A protein surface made largely of loops and short helices, with aromatic and aliphatic side chains lying among glutamates and backbone polar groups, poses a problem of balance. A binder has to cover the nonpolar parts without crowding them or depriving the polar parts of hydrogen bonds. Such a site was studied here on an Immunity protein 35 domain-containing protein from Burkholderiaceae, with a nanobody as the binder. Structures and outcomes alike were computed rather than measured, the effect of each mutation being inferred from how favorably the predicted interface was rated.

The target sequence was: MELTAERAKEIAQHAITKAGWDGNDAIVVDEYTQEFDVGWVFYYQSARFLETGEFGFSLVGNAPVFVSRQDGYTAFISYLRPVVESIEAFRACGDANAYQVGKVRLTGWLPGADRVEAIQLVRKFASLSLEGAKQAVDCCLASQNADIDTSDVASAKDLVARLAEIGFLSAVVYRSAVA

The starting nanobody was: QVQLQESGGGLVQAGGSLTLSCAVSGLTFSNYIMGWFRQAPGKEREFVAAIDTSSGKLYYTDSVKGRFTISRDNAKNTVFLQMNSLKPEDTAVYYCAAIRFLTSPSGKPLLPEVYWGQGTQVTVSS

Residues were numbered sequentially along each chain, not by an antibody convention. In the starting model, the binder's I33, F47, A50, Y59, I99 and F101 gathered around the target's F55, while its F37, I99 and P112 met the target's V60. Binder K57 formed a salt bridge with target E54, and CDR3 reached across to the target's Y32, Y43 and F49. Each mutant was built on the best design so far, the baseline, and compared with it.

The first mutant, P112R, replaced a CDR3 proline that rested against the target's V60. Following this mutation, the binder was predicted to bind much more weakly. No reliable docked arrangement emerged, so its contacts could not be read. A long, charged arginine was probably a poor substitute for a compact ring beside a valine, and it also released the proline's restraint on the backbone.

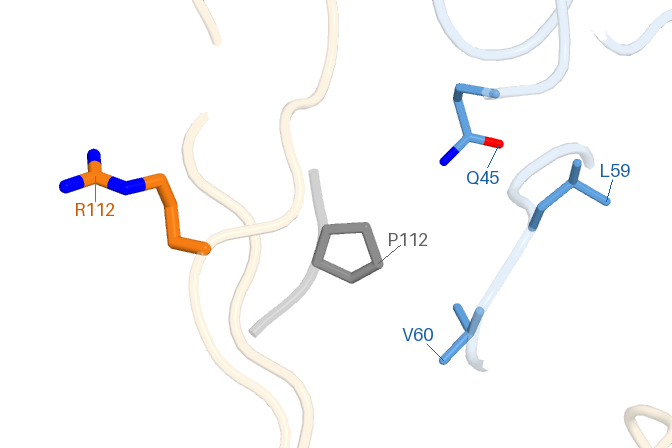
P112R laid onto the earlier design's pose near target Q45, L59 and V60, with the old side chain in gray, the new one in orange and target residues in blue. The close-ups each come from a single predicted structure, whose polar contacts are dashed; only those that persist from model to model count as bonds in the text.

F101Y added a hydroxyl to a CDR3 ring that lay against the target's F49, F55 and S58. Relative to the baseline, the mutant was predicted to bind better. The tyrosine kept the contacts with F49 and F55 and hydrogen-bonded to S58, suggesting that it satisfied a polar neighbor at no cost to aromatic packing. Further along the loop, binder S104 gained contact with target Y32 and binder S106 a hydrogen bond to target E31, while binder P109 left F49. This mutant became the baseline.

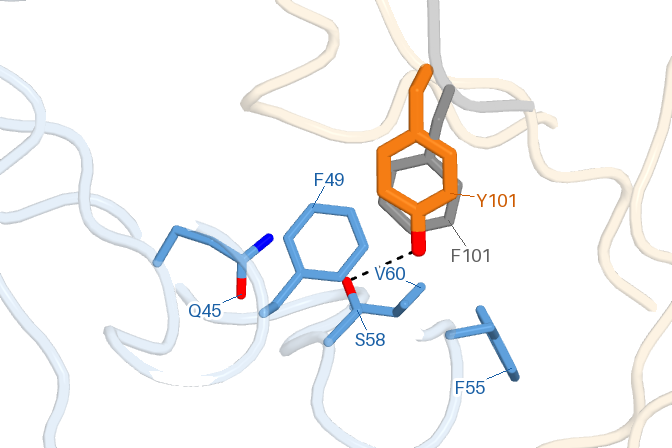
F101Y among target Q45, F49, F55, S58 and V60.

L111F put an aromatic ring in place of the CDR3 leucine that met the target's Y32 and Y43. In the model, this made the binder less sticky toward the target. The phenylalanine reached both tyrosines, but the binder's S104 and S106 lost their hydrogen bonds to target E31, and S104 left Y32. The larger ring may have displaced the neighboring stretch of loop. Leucine was retained.

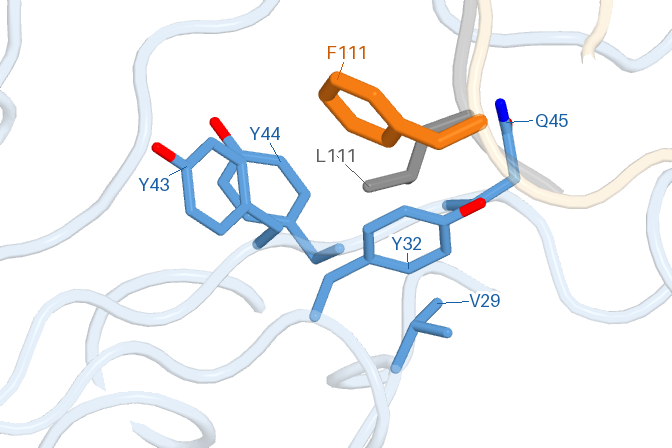
L111F beside target V29, Y32, Y43 and Q45.

P112F returned to the proline on target V60, this time with a nonpolar replacement. The resulting binder was expected to bind far more weakly, and the model could not place it with confidence. Since phenylalanine fared as arginine had, charge alone seemed an insufficient explanation, and size or backbone shape was the likelier constraint.

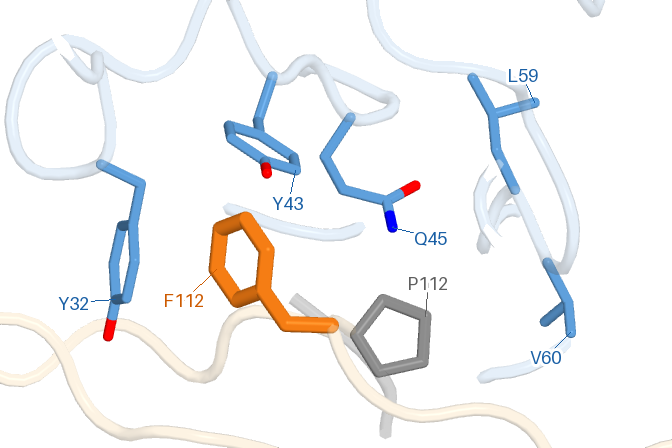
P112F with target Y32, Y43, Q45, L59 and V60.

L102M altered a CDR3 residue that only grazed the target's Y32. Mutant and baseline were predicted to bind about equally well. Methionine made the same marginal contact, as might be expected when one flexible nonpolar side chain replaces another at the edge of an interface. The baseline was unchanged.

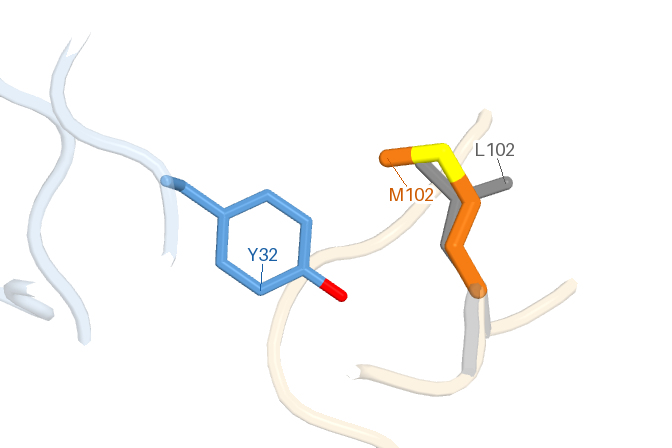
L102M near target Y32.

Y59K removed a CDR2 tyrosine that covered the target's F55 and G56 and, in this baseline, hydrogen-bonded to its E54. The mutation left the modelled binder much less sticky, with no dependable pose. Although lysine could in principle pair with E54, it offered no flat face for F55 and G56, and that loss probably mattered more.

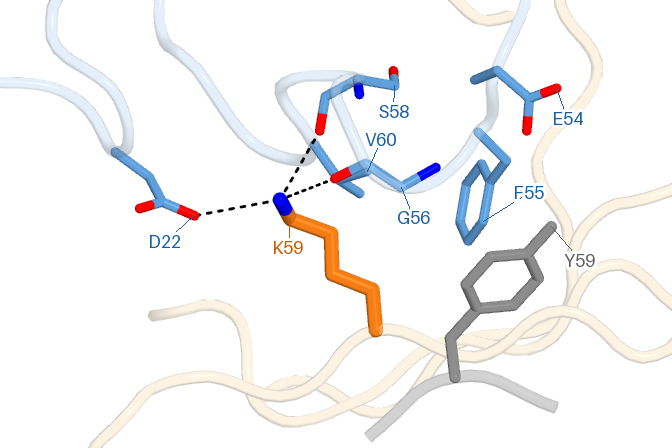
Y59K with target E54, F55, G56 and S58.

T103L and S104G were introduced together in CDR3. The threonine had only brushed target Y32, whereas the serine had lain against Y32 and hydrogen-bonded to target E31. With both mutations, the binder was predicted to bind more strongly. L103 remained peripheral and G104 scarcely met either residue, but binder P105 now settled on Y32 as binder L110 lost contact with it. Glycine may have let the loop turn so as to present the proline, although neither mutation could be credited separately. Both were carried into the new baseline.

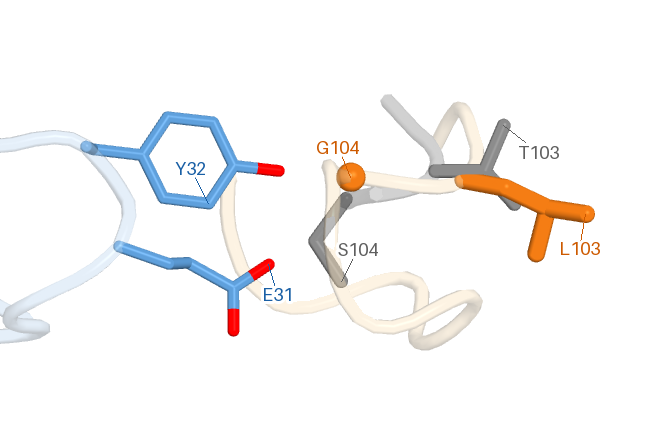
T103L and S104G beside target E31 and Y32.

The next mutant combined L103M, at that lightly engaged position near target Y32, with L110W. Binder L110 had contacted the target's V29 and L50 and made a backbone hydrogen bond to its Q45. Against the baseline, the pair was computed to bind worse. M103 stayed peripheral, and W110 kept the leucine's contacts while extending to target E31 and Y32. Binder Y101 gained packing on target S58 and binder G104 a backbone hydrogen bond to Y32, but binder S106 lost a hydrogen bond to E31. The indole may have intruded on that polar contact, though the two mutations were not separated. Neither was kept.

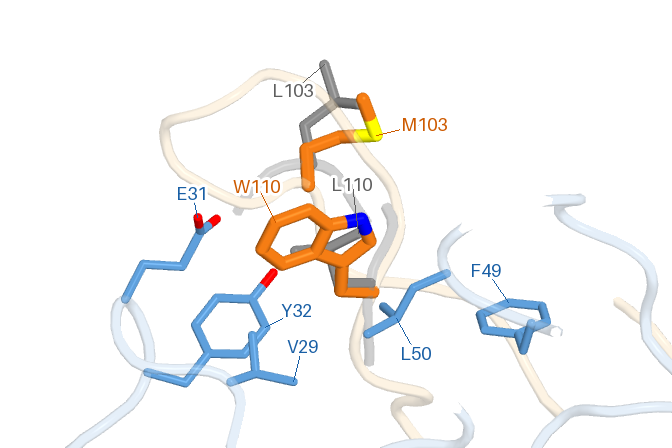
L103M and L110W with target V29, E31, Y32, F49 and L50.

L111W placed the largest aromatic side chain where leucine met target Y32 and Y43. It made the binder far less sticky in the prediction. Tryptophan still touched both tyrosines, but binder P105 left Y32, and the backbone hydrogen bonds from binder S106 to target E31 and from binder L110 to target Q45 disappeared. Added contacts of binder Y59 with target E54 and binder Y101 with target S58 did not compensate. As with phenylalanine, the extra bulk seemed to lever the surrounding loop out of place.

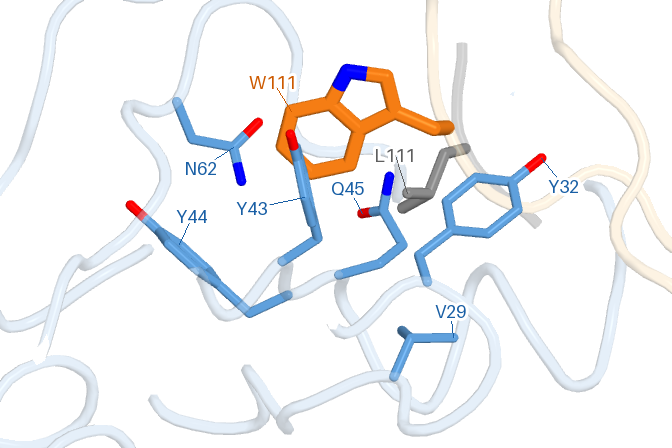
L111W among target V29, Y32, Y43, Q45 and N62.

Y59K was then made on the updated baseline, where the tyrosine lay over target F55 and G56 without the hydrogen bond to E54. Predicted binding was again much weaker, and again no trustworthy pose was found. The repetition suggested that the tyrosine's value lay mainly in its ring.

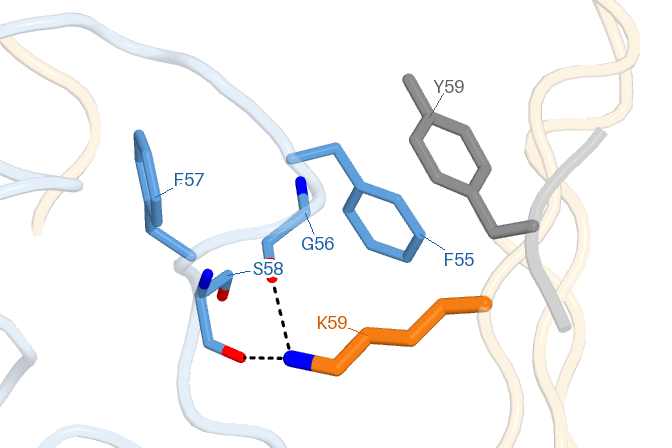
Y59K near target F55, G56, F57 and S58.

L102Y introduced an aromatic side chain at the leucine that skimmed target Y32. Compared with the baseline, it was expected to bind worse. The tyrosine found no consistent partner on the target. Binder P105 gave up Y32, which binder L110 now touched, and binder S106 lost its hydrogen bonds to target E31. Position 102 thus appeared to act indirectly, through the conformation of the loop, and the mutation was discarded.

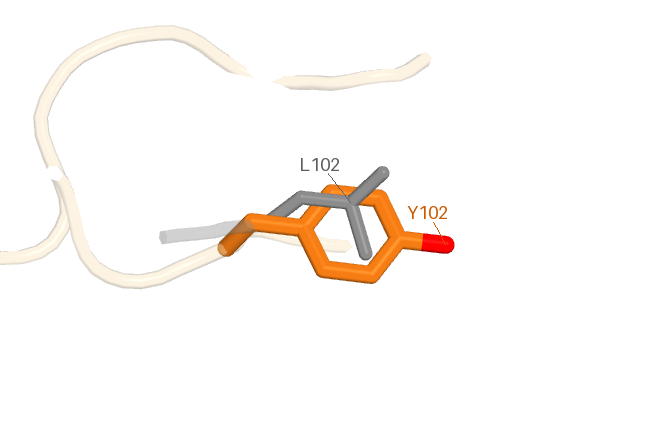
L102Y, with no target residue close enough to be drawn.

P112Y exchanged the proline against target V60 for a ring bearing a hydroxyl. The modelled binder was far less sticky and could not be docked convincingly. Charged, nonpolar and polar aromatic replacements had now given the same result, consistent with a tight space or a need for proline's backbone geometry. All were large, so these explanations could not be distinguished.

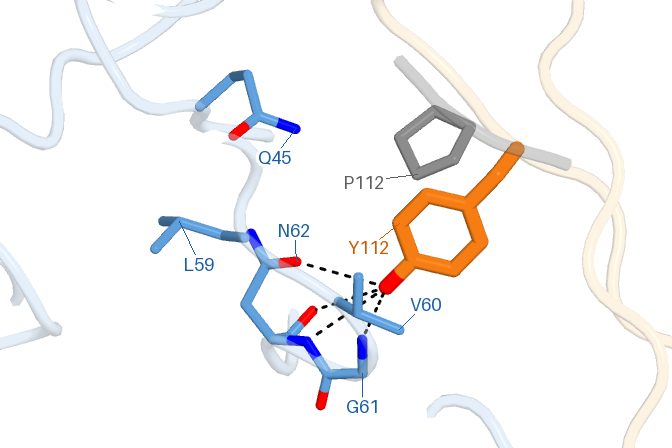
P112Y with target Q45, L59, V60, G61 and N62.

P105S was paired with L111Y, changing a proline that rested on target E31 and Y32 and the leucine at target Y32 and Y43. Following these mutations, the binder was predicted to bind much more weakly. S105 made a backbone hydrogen bond to E31 in place of the proline's packing, and Y111 retained both tyrosine contacts. Binder L110 gained contact with E31 but lost its backbone bond to target Q45, and binder S106 lost its bonds to E31. The result matched those of the other aromatics at 111, but the share owed to P105S remained unknown.

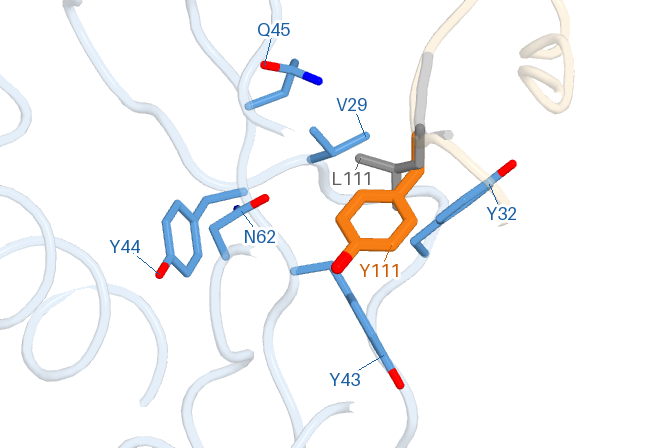
L111Y beside target V29, Y32, Y43, Q45 and N62.

G104K put a positive charge where glycine had made only glancing contact with target E31 and Y32. This mutant was computed to bind far worse than the baseline. The lysine did form a salt bridge with E31, and binder L110 reached Y32, but binder P105 lost both residues and binder S106 lost its backbone hydrogen bond to E31. An ion pair, probably exposed to water, apparently could not repay the disruption of the turn.

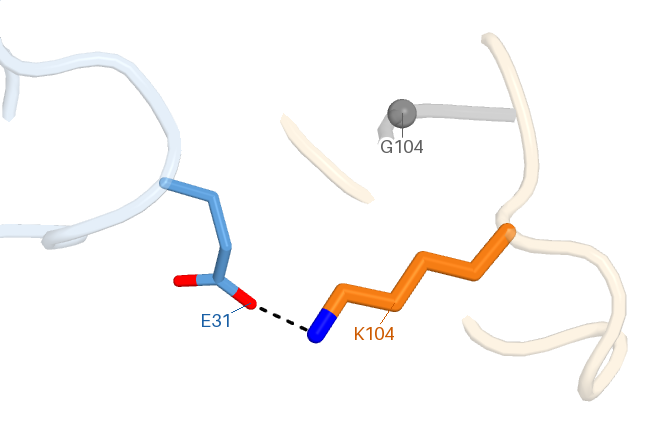
G104K and target E31, with the old binder laid onto the new pose.

L102P restricted the backbone at the leucine on the fringe of target Y32. In the model, it rendered the binder stickier toward the target. The proline itself still hardly touched Y32, and the only gain was a contact between the binder's framework residue W116 and target L80. Local contacts did not explain the improvement. Proline may have steadied a favorable CDR3 conformation that methionine left alone and tyrosine disturbed. This mutant became the baseline.

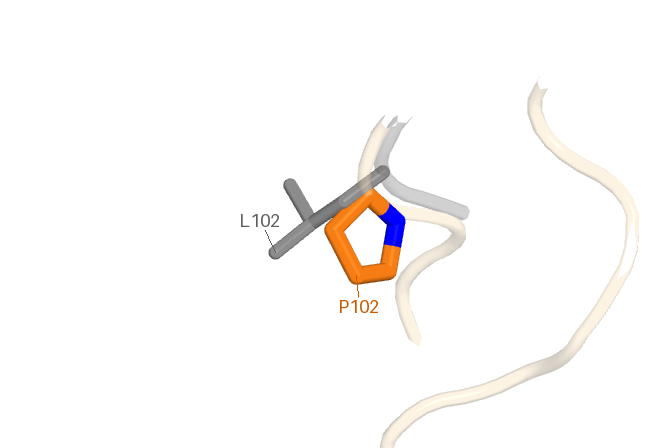
L102P, with no target residue near enough to be shown.

Y59D substituted a short acidic side chain for the tyrosine over target F55 and G56. The binder was then expected to bind much more weakly. Aspartate scarcely reached either residue, and new contacts of binder V114 and W116 with target V60 did not make up for it. Repulsion from target E54 may have contributed, but because lysine had also fared badly, loss of the ring was the more economical explanation.

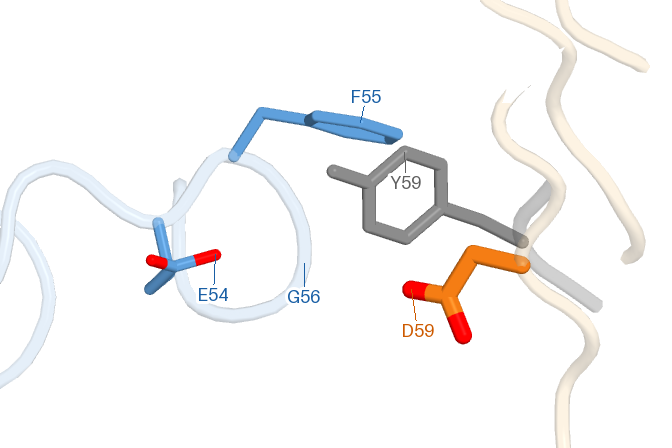
Y59D near target E54, F55 and G56.

G104Y gave a large side chain to the glycine at the margin of target E31 and Y32. It was predicted to bind worse than the baseline. The tyrosine lay against both residues and hydrogen-bonded to the backbone of E31, yet binder P105 lost its contact with E31 and binder S106 its hydrogen bonds there. Like lysine, tyrosine seemed to win contacts at its neighbors' expense, so glycine was retained.

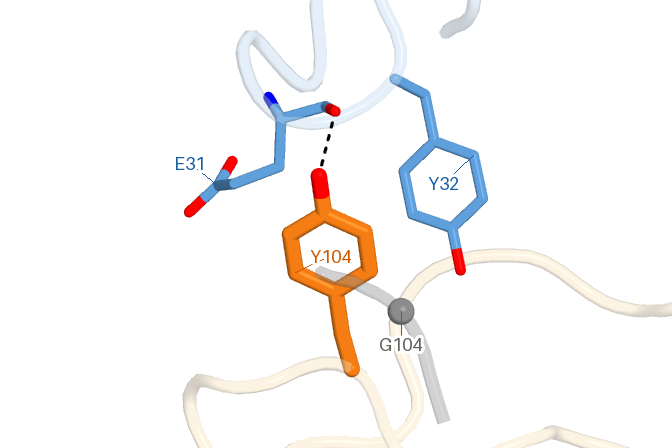
G104Y against target E31 and Y32.

Y59D and P105S were also combined, removing the tyrosine from target F55 and G56 and the proline from target E31 and Y32. Together they made the modelled binder far less sticky. D59 hydrogen-bonded to the backbone of G56, and the backbone of S105 to E31. Binder R45 engaged target Y79 and binder V114 met target V60, while binder W116 left target L80. Hydrogen bonds appeared to be poor replacements for the packing of these rings, although Y59D had been very damaging alone and the effect of P105S could not be isolated.

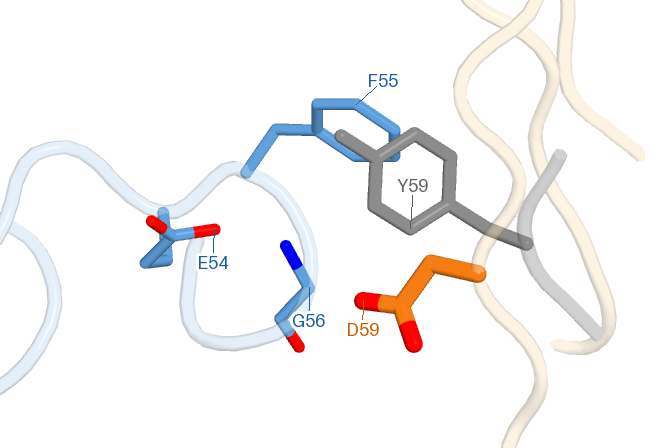
Y59D with target E54, F55 and G56.

The best design overall therefore carried F101Y, L102P, T103L and S104G. It had a confidently modelled interface and was predicted to bind far better than the starting nanobody.

Its sequence was: QVQLQESGGGLVQAGGSLTLSCAVSGLTFSNYIMGWFRQAPGKEREFVAAIDTSSGKLYYTDSVKGRFTISRDNAKNTVFLQMNSLKPEDTAVYYCAAIRYPLGPSGKPLLPEVYWGQGTQVTVSS

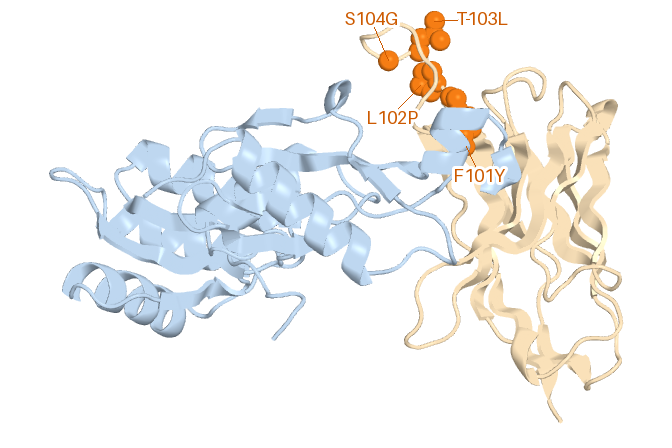
The whole final complex, with the target in pale blue, the binder in pale orange and the side chains that differ from the start as orange spheres.

Taken together, the predictions favored a binder that enclosed the target's F55 and V60 in closely fitting nonpolar side chains. They called for an aromatic ring at binder position 59 over F55 and G56, tyrosine at 101 to cover F49 and F55 while hydrogen-bonding to S58, proline at 112 against V60, and leucine at 111 against Y32 and Y43. The binder's I33, F37, F47, A50, I99 and W116, and its K57 salt bridge, supported this interface but were never varied. At the target's E31 and Y32, the preference appeared to be for a particular loop shape, with proline at binder position 102 and glycine at 104, leaving P105 to pack, S106 to hydrogen-bond and L110 to meet target V29, L50 and Q45. The predictions disfavored charge in place of the ring at 59, large residues at 104 and 112, and aromatics at 102 and 111. A new contact was generally not worth having if it cost the loop its existing hold on E31 and Y32.